Antibody replacements at the interface with a phage protein

Target, a phage protein (residues carry no prefix): MGTAKYDHPGFVADTGVQGRFVIGVWCPHGFPAHIHIGRFRPGAPAEPNLRLRIPDGVFQSISDDMEKLCRRALGQAIEENLLIDVDGAYQETRFRIDAVPWAGPLQPLIPA

Starting Fv (heavy chain H: and light chain L:, each numbered sequentially): VH: QVQLVQSGAEVKKPGASVKLSCKASGYNITDYVLHWVRQAPGQSLEWLGWIYFENGETQYSQKFQDRVTITRDTSARTSYMELSSLRSGDTAVYFCARESDNPVIFYLGYWGKGTLVTVSS VL: DIQMTQSPDSLAVSLGERATINCKSSQSLLWEMFNKNLLAWYQQKPGQPPKVLIYWASNRLSGVPDRFSASGSGTDFTLTISSLQAADVAVYYCHQSLTGTWTFGQGTKVEIK

Here is the predicted structure of the unmutated complex.
């Protein structure tokens, strides 16, 4: 609901067998920042069914590289097998800065 | 060099059906949805539906869902739109249009020239 | 389906003056995932298909002149042409894409006074 502190359009990732996902950072004033992950759907906007809450101190240390942040979030989601249920009820877990970044291609939603 | 080439003008009588085609080139068609939009003379744009070439999934306007069928032939790189039970109010230019290069931005970036369908007794 | 209502239906503006077009949706167009409003603006000249000018309520496409700007959020959106030129005579449409079904406004015709 709040106004976003950062305005990043996000990325699309094709993880192969697990499918395509839309990933971005949601950072409203007055609320904890989250990495949102939703399953790509043709013709309709993804829903952020998977949300990785970013601890306050962690966000300050990595907020300048949104691609790196999204790669770590996706790596965590794959490692923890969270992508299977992205279409279901909303899920929230804590973002892990030490997650191995997913190495595959990320397509930015708007070219730099 | 995305190109959308549409079939020629049609004249139909009320009660008939029309099937229009839109051949796509210049991009990987399985990555995108293709939309159909019509415009009666002097009137607003009306969205009819879309089709996703990869799997044939469709979504239709609530207004037209009982009369419109959108299909595709991936090997021919062609989408078809069939409108049945035609009436004079269906006289319009029918466009096909492809979504934005990044499909999660959600606009119609490429348009065919349109096909005029005239329904008259 | 989400209903989209534009105002005015037509607008006559002197060359070099500001043209303002409003668009209202029957429900919020906010895509919560990225805090973006899924609203686009199109320009259509006679005998041509529409041309997109603005996406995500306020983002101007490359090649669209700086005199076009747009703003708004939720249910209320505005397209502004800061200094109308002859080339801007056209019908303008707003367009929502928040749901799996897409909807256009009824259009606003812009003419030179």
């Amino acid at each position: 609901m709040g106004t976003a502190k950062y305005d990043h359009p996000g990325f699309v990732a094709d993880t192969g067998v697990q499918g395509r996902f839309v990933i971005g950072v949601w950072c409203p004033h007055g609320f904890p920042a989250h990495i949102h992950i939703g399953r790509f759907r043709p013709g309709a906007p993804a829903e952020p069914n998977l949300r990785l809450r970013i601890p306050d101190g962690v966000f300050q240390s990595i907020s300048d590289d949104m691609e790196k942040l999204c790669r770590r979030a996706l790596g965590q989601a794959i490692e923890e097998n969270l992508l299977i249920d992205v279409d279901g009820a909303y899920q929230e877990t804590r973002f892990r800065i030490d997650a191995v970044p997913w190495a595959g291609p990320l397509q930015p939603l708007i070219p730099a | 060099q995305v190109q959308l080439v549409q079939s020629g003008a049609e004249v139909k009588k009320p009660g008939a059906s029309v099937k229009l085609s839109c051949k796509a080139s210049g991009y990987n068609i399985t990555d995108y949805v293709l939309h159909w939009v019509r415009q009666a003379p002097g009137q607003s744009l009306e969205w009819l539906g879309w089709i996703y070439f990869e799997n044939g999934e469709t979504q239709y306007s609530q207004k037209f869902q009982d009369r419109v069928t959108i299909t595709r032939d991936t090997s021919a790189r062609t989408s078809y739109m069939e409108l049945s039970s035609l009436r004079s109010g269906d006289t319009a230019v029918y466009f096909c249009a492809r979504e934005s290069d990044n499909p999660v931005i959600f606009y119609l970036g490429y348009w065919g020239k349109g096909t005029l369908v005239t329904v008259s007794s | 389906d989400i209903q989209m209502t534009q105002s005015p239906d037509s607008l006559a503006v002197s060359l070099g003056e500001r043209a303002t077009i409003n668009c209202k949706s029957s429900q919020s167009l906010l895509w919560e995932m990225f805090n973006k409003n899924l609203l686009a603006w199109y320009q259509q000249k006679p005998g041509q298909p529409p041309k997109v000018l603005i996406y995500w309520a306020s983002n101007r496409l490359s090649g669209v002149p700086d005199r076009f700007s747009a703003s708004g959020s939720g249910t209320d959106f505005t397209l502004t042409i800061s200094s109308l030129q002859a080339a801007d005579v056209a019908v303008y449409y707003c367009h929502q894409s928040l749901t799996g079904t897409w909807t256009f406004g009824q259009g606003t015709k812009v003419e030179i006074k």

All structures and binding outcomes described here come from computation, not from experiment.

1. Replacing P with W at position H:103 and F with Q at position L:34 gives a variant that ranks worse than the starting design, which remains the reference. L:F34 lies against target G10, V22, I23, G24 and L109, whereas glutamine only grazes the surface and probably suits this nonpolar patch poorly. H:W103 reaches beyond F40 to V12 and Q107, but the pose shifts and H:W50 leaves P42 and G43.

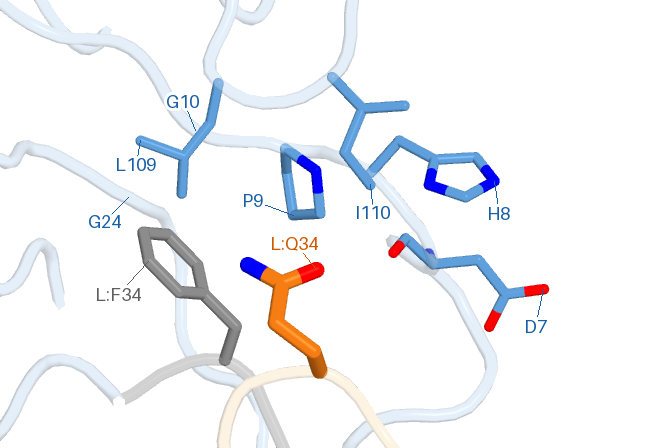
F to Q at position L:34 (old side chain gray, new orange), with target G10, G24 and L109 in blue. Each close-up shows one of several predicted models, with close polar atoms joined by dashes; the text goes by what most predictions agree on, which may be fewer bonds.

2. N to L at position H:102 with M to W at position L:33 is predicted to be tolerated, ranking about level, and the reference stays. H:L102 trades hydrogen bonds to Q107 and the P108 and L109 backbone for wider nonpolar contact. L:W33 covers more of the site around V22 and P48 but lacks the backbone hydrogen bond to H36. Gains and losses may cancel.

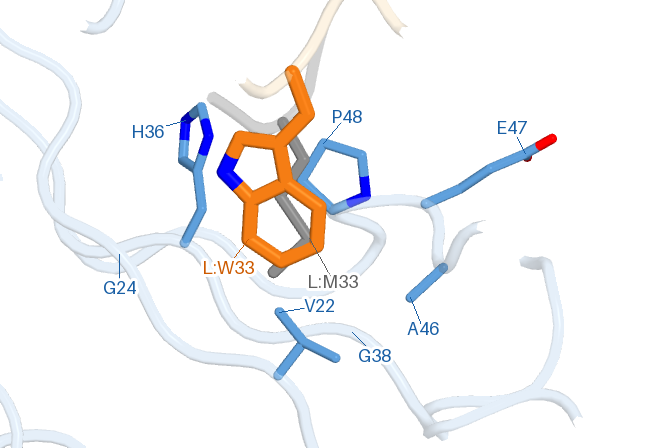
M to W at position L:33, with target V22, H36 and P48.

3. W to T at position H:50 and M to I at position L:33 come out far behind in the prediction. The variant has no reliable pose, so its contacts cannot explain the result. In the reference, H:W50 covers P42 and G43, which a small threonine might struggle to reach.

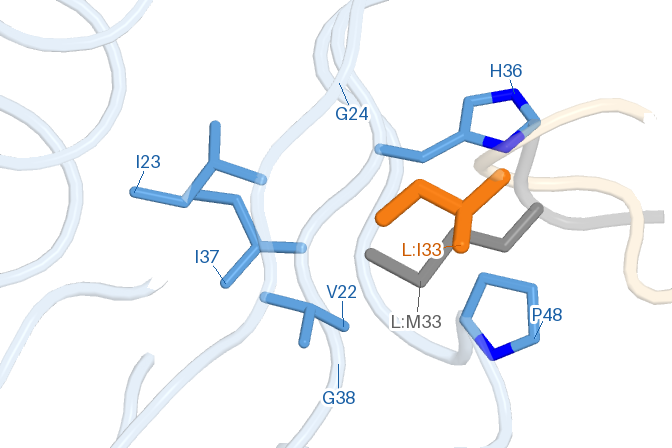
M to I at position L:33, near target V22, H36 and I37.

4. With Y to N at position H:52, E to L at position H:57 and P to K at position H:103, the design ranks worse. It adopts a different pose, in which H:N52 and H:L57 meet G30 instead of P42. Where proline rested on F40, H:K103 hydrogen-bonds to H34 and forms a salt bridge with E92, but nearby R51 and R53 may repel it.

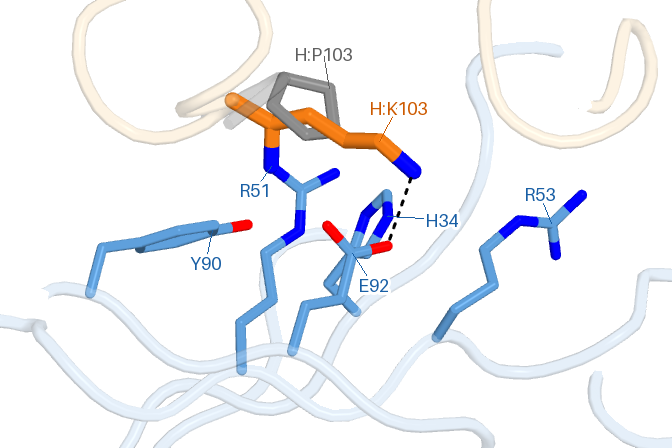
P to K at position H:103, with target H34, R51, R53 and E92 and the old binder laid onto the new pose.

5. With E to D at position L:32 and F to L at position L:34, the design ranks better and becomes the reference. L:E32 only brushed the target, while L:D32 touches P48 and hydrogen-bonds to H36 through its own backbone. L:L34 has a smaller footprint than phenylalanine but retains V22 and L109. The smaller side chains may let CDR-L1 settle more closely, though neither replacement can be credited alone.

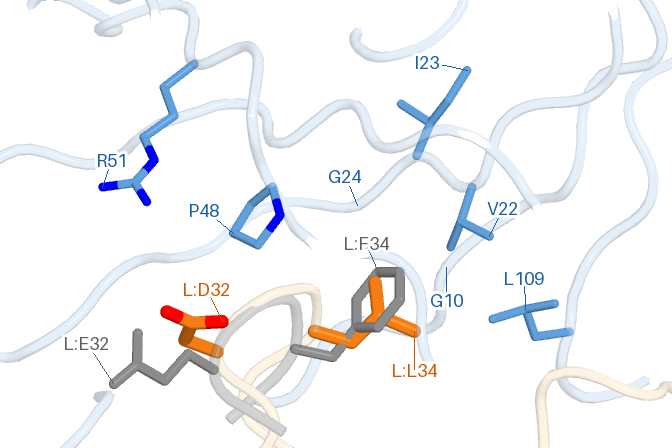
F to L at position L:34 and E to D at position L:32, with target V22, P48 and L109.

6. F to Q at position H:106 plus L to P at position L:98 is predicted to be severely damaging. Glutamine gives up the ring's contact with A44 and P45 and finds no lasting partner. Position L:98 stays marginal, although proline could distort its loop. Elsewhere, L:M33 loses its backbone hydrogen bond to H36.

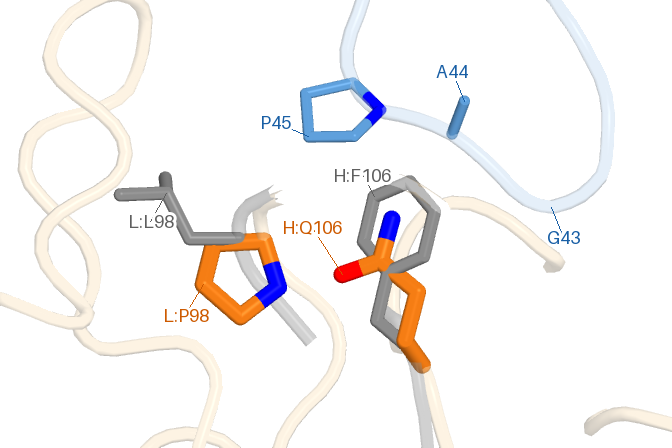
F to Q at position H:106 and L to P at position L:98, with target G43, A44 and P45.

7. A variant carrying Y to D at position H:52 and D to P at position L:32 comes out behind in the prediction. Aspartate does not replace the aromatic contact with P42. L:P32 loses both P48 and the backbone hydrogen bond to H36, perhaps because proline constrains the loop and has no amide hydrogen.

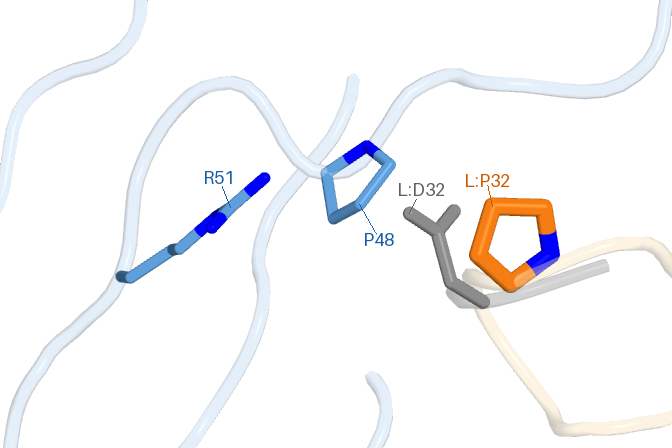
D to P at position L:32, beside target P48 and R51.

8. A variant carrying S to G at position H:100 and F to R at position H:106 comes out ahead in the prediction and is the new reference. Like phenylalanine, H:R106 lies along A44 and P45, but it also hydrogen-bonds to the backbone of G43 and A44. A long aliphatic stem with a donor-rich tip plausibly suits this target loop. Position H:100 has no stable contact before or after, so any contribution from glycine is probably indirect.

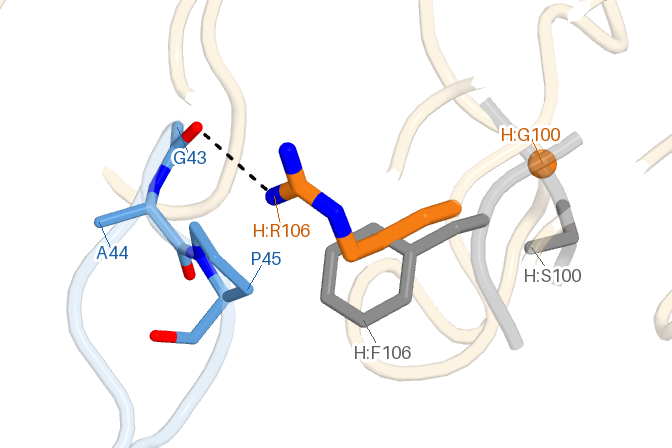
F to R at position H:106 and S to G at position H:100, with target G43, A44 and P45.

9. Combining N to S at position H:102 with L to F at position L:98 ranks far worse. No dependable pose emerges. Both original residues only skim the target in the reference, at L109 and P45 respectively, so the contacts do not explain this large drop.

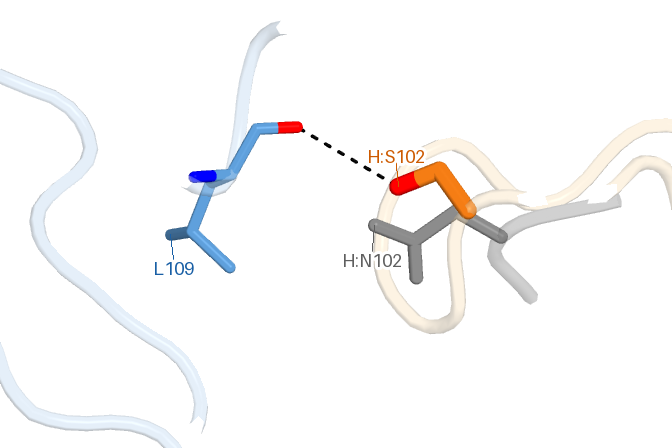
N to S at position H:102, beside target L109.

10. R to G at position H:106, D to S at position L:32 and L to F at position L:34 are together predicted to be highly damaging. The complex cannot be modelled with confidence. Glycine removes the side chain that engaged G43, A44 and P45, one possible cause among the three replacements.

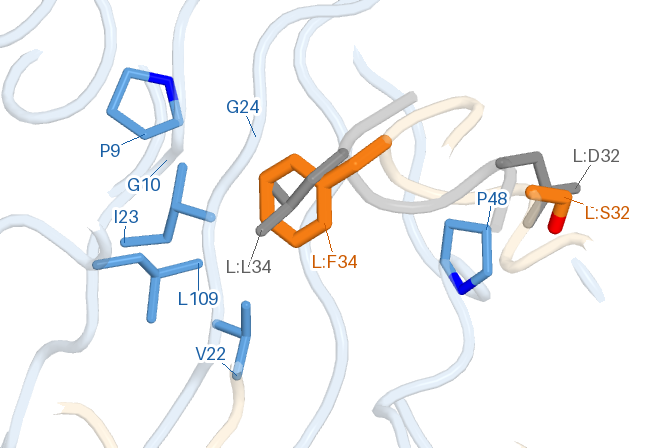
L to F at position L:34 and D to S at position L:32, with target G10, V22 and P48.

11. R to F at position H:106, again with D to S at position L:32 and L to F at position L:34, ranks far worse. H:F106 covers G43 through P45 without arginine's hydrogen bonds, and L:S32 loses the bond to H36. L:F34 regains its broad footprint, which apparently does not compensate.

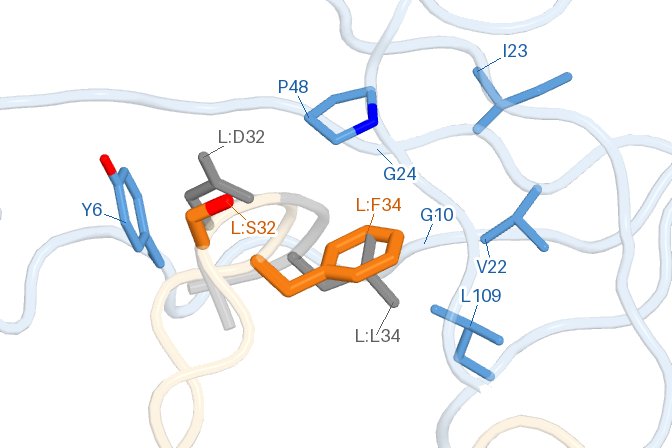
L to F at position L:34 and D to S at position L:32, with target V22, G24, P48 and L109.

12. N to I at position H:102, D to I at position L:32 and L to W at position L:34 put the variant far behind in the prediction. Its pose is too uncertain to interpret. Bulkier residues might crowd CDR-L1 where L:D32 meets H36 and L:L34 meets V22.

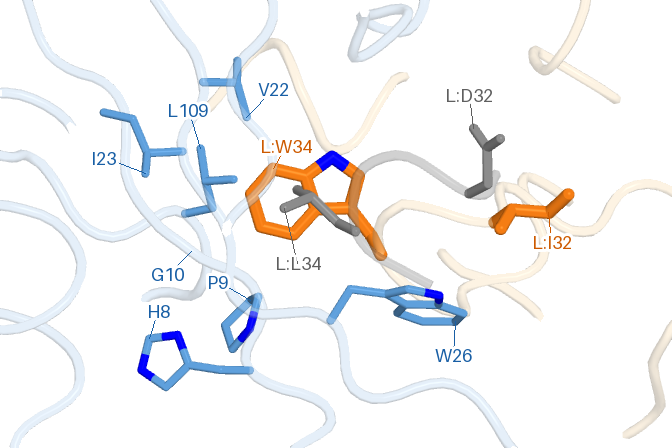
L to W at position L:34 and D to I at position L:32, near target G10, V22 and W26.

13. The pairing of V to W at position H:33 and W to M at position L:31 ranks much worse, with no trustworthy pose. In the reference, H:V33 sits against P42 and G43, where tryptophan may not fit. L:W31 rests on A46 and hydrogen-bonds to its backbone, a bond that a methionine side chain cannot donate.

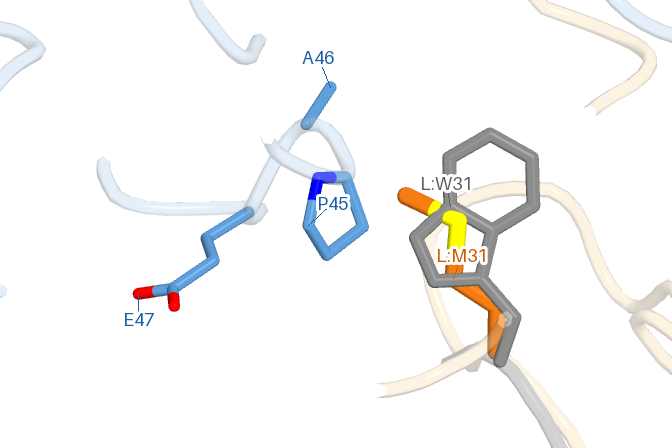
W to M at position L:31, with target P45, A46 and E47 and the variant laid onto the earlier design's pose.

14. V to P at position H:104 with M to I at position L:33 is predicted to be strongly damaging. H:P104 keeps V22, F40 and L109 but loses V12. L:I33 loses G38, E47 and the backbone hydrogen bond to H36. Together with variant 3, this suggests that beta branching fits poorly at L:33, although isoleucine is not tested alone.

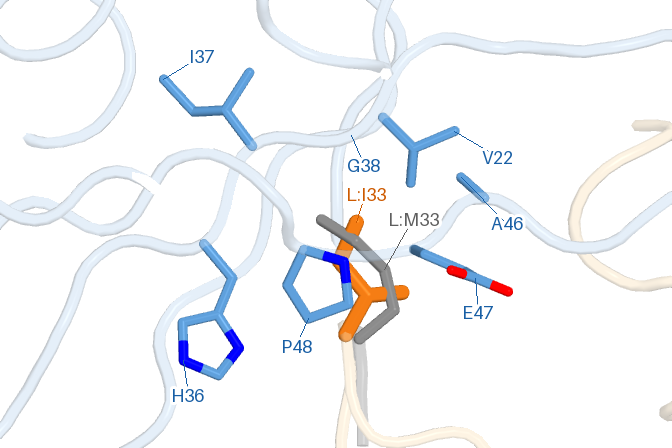
M to I at position L:33, with target H36, G38, E47 and P48.

15. Y to W at position H:52, N to A at position L:35 and Y to W at position L:55 are together predicted to be advantageous, and all three enter the reference. H:W52 extends from P42 to R41, which also gains a salt bridge with H:E57. The two light-chain positions were marginal before, but L:A35 now meets W26, and the framework residue L:W55 covers I110 and P111. The gain plausibly comes from engaging the edges of the site.

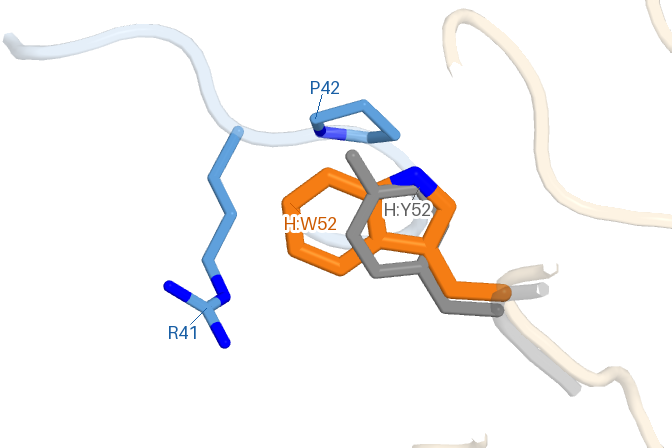
Y to W at position H:52, with target R41 and P42.

16. After P to W at position H:103 and D to S at position L:32, the design comes out far behind in the prediction. Tryptophan adds R41 and P42 to the F40 contact, but the pose shifts: H:V104 leaves V12, and H:R106 loses its hydrogen bond to G43. L:S32 again lacks the bond to H36. The added bulk may cost more nearby than it gains locally.

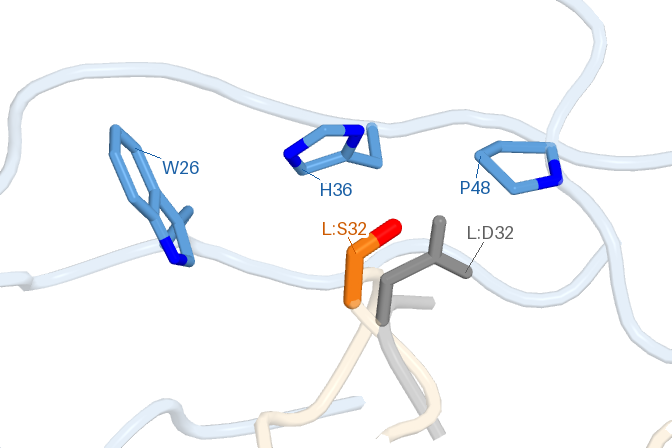
D to S at position L:32, with target W26, H36 and P48.

17. The variant with N to D at position H:102, R to F at position H:106 and L to F at position L:34 ranks far worse, and the reference stands. Position H:102 remains peripheral, H:F106 lacks the bonds to G43 and A44, and L:F34 adds G24 and L109. As in variant 11, H:V104 loses V22 and L:M33 loses G38 and E47, suggesting that one or both phenylalanines disturb neighboring contacts.

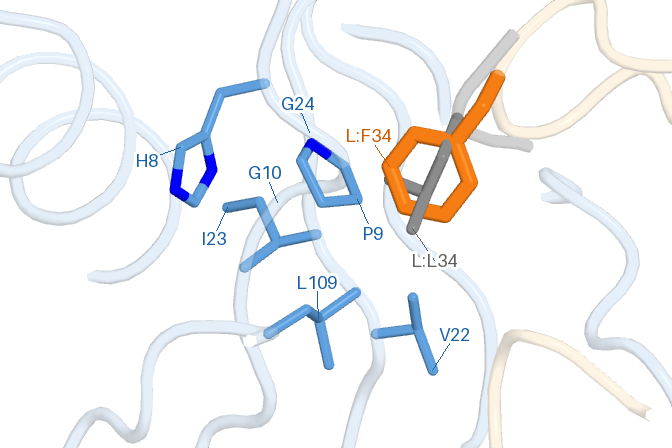
L to F at position L:34, with target G10, V22, G24 and L109.

The best design is variant 15, which includes the replacements of variants 5 and 8 and ranks far better than the start, with a confidently predicted interface: VH: QVQLVQSGAEVKKPGASVKLSCKASGYNITDYVLHWVRQAPGQSLEWLGWIWFENGETQYSQKFQDRVTITRDTSARTSYMELSSLRSGDTAVYFCAREGDNPVIRYLGYWGKGTLVTVSS VL: DIQMTQSPDSLAVSLGERATINCKSSQSLLWDMLAKNLLAWYQQKPGQPPKVLIWWASNRLSGVPDRFSASGSGTDFTLTISSLQAADVAVYYCHQSLTGTWTFGQGTKVEIK

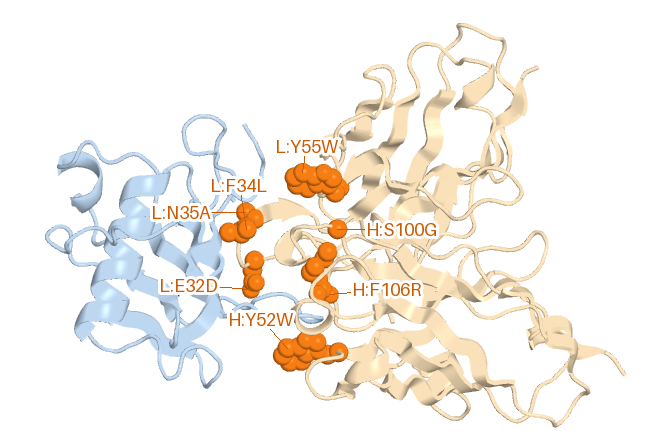
The whole final complex, with the target pale blue, the binder pale orange and side chains that differ from the start as orange spheres.

The predictions favor a binder that holds the target loop from F40 to P48 through both nonpolar contact and hydrogen bonds to its backbone. Arginine at H:106, introduced with glycine at H:100, supplies both, as do tryptophans at H:50 and L:31. Compact H:V33, H:P103 and H:V104 cover P42, F40 and the patch formed by V12, V22 and L109.

In CDR-L1, the favored combination is aspartate at L:32 and flexible methionine at L:33, both bonding to H36 through their backbones, followed by medium-sized, nonpolar L:L34 and small L:A35. Around the rim, it is tryptophan at H:52, L:55 and L:56, with H:E57 and L:K36 complementing the charges of R41 and D7.

The predictions disfavor giving up H:R106 or L:D32, placing large residues at H:103 or isoleucine at L:33, and using aromatic residues or glutamine at L:34. Because every variant changes several positions, these preferences are inferred from combinations. Across them, a larger footprint for one side chain does not appear to pay when it comes with the loss of hydrogen bonds to H36 or the G43 and A44 backbone.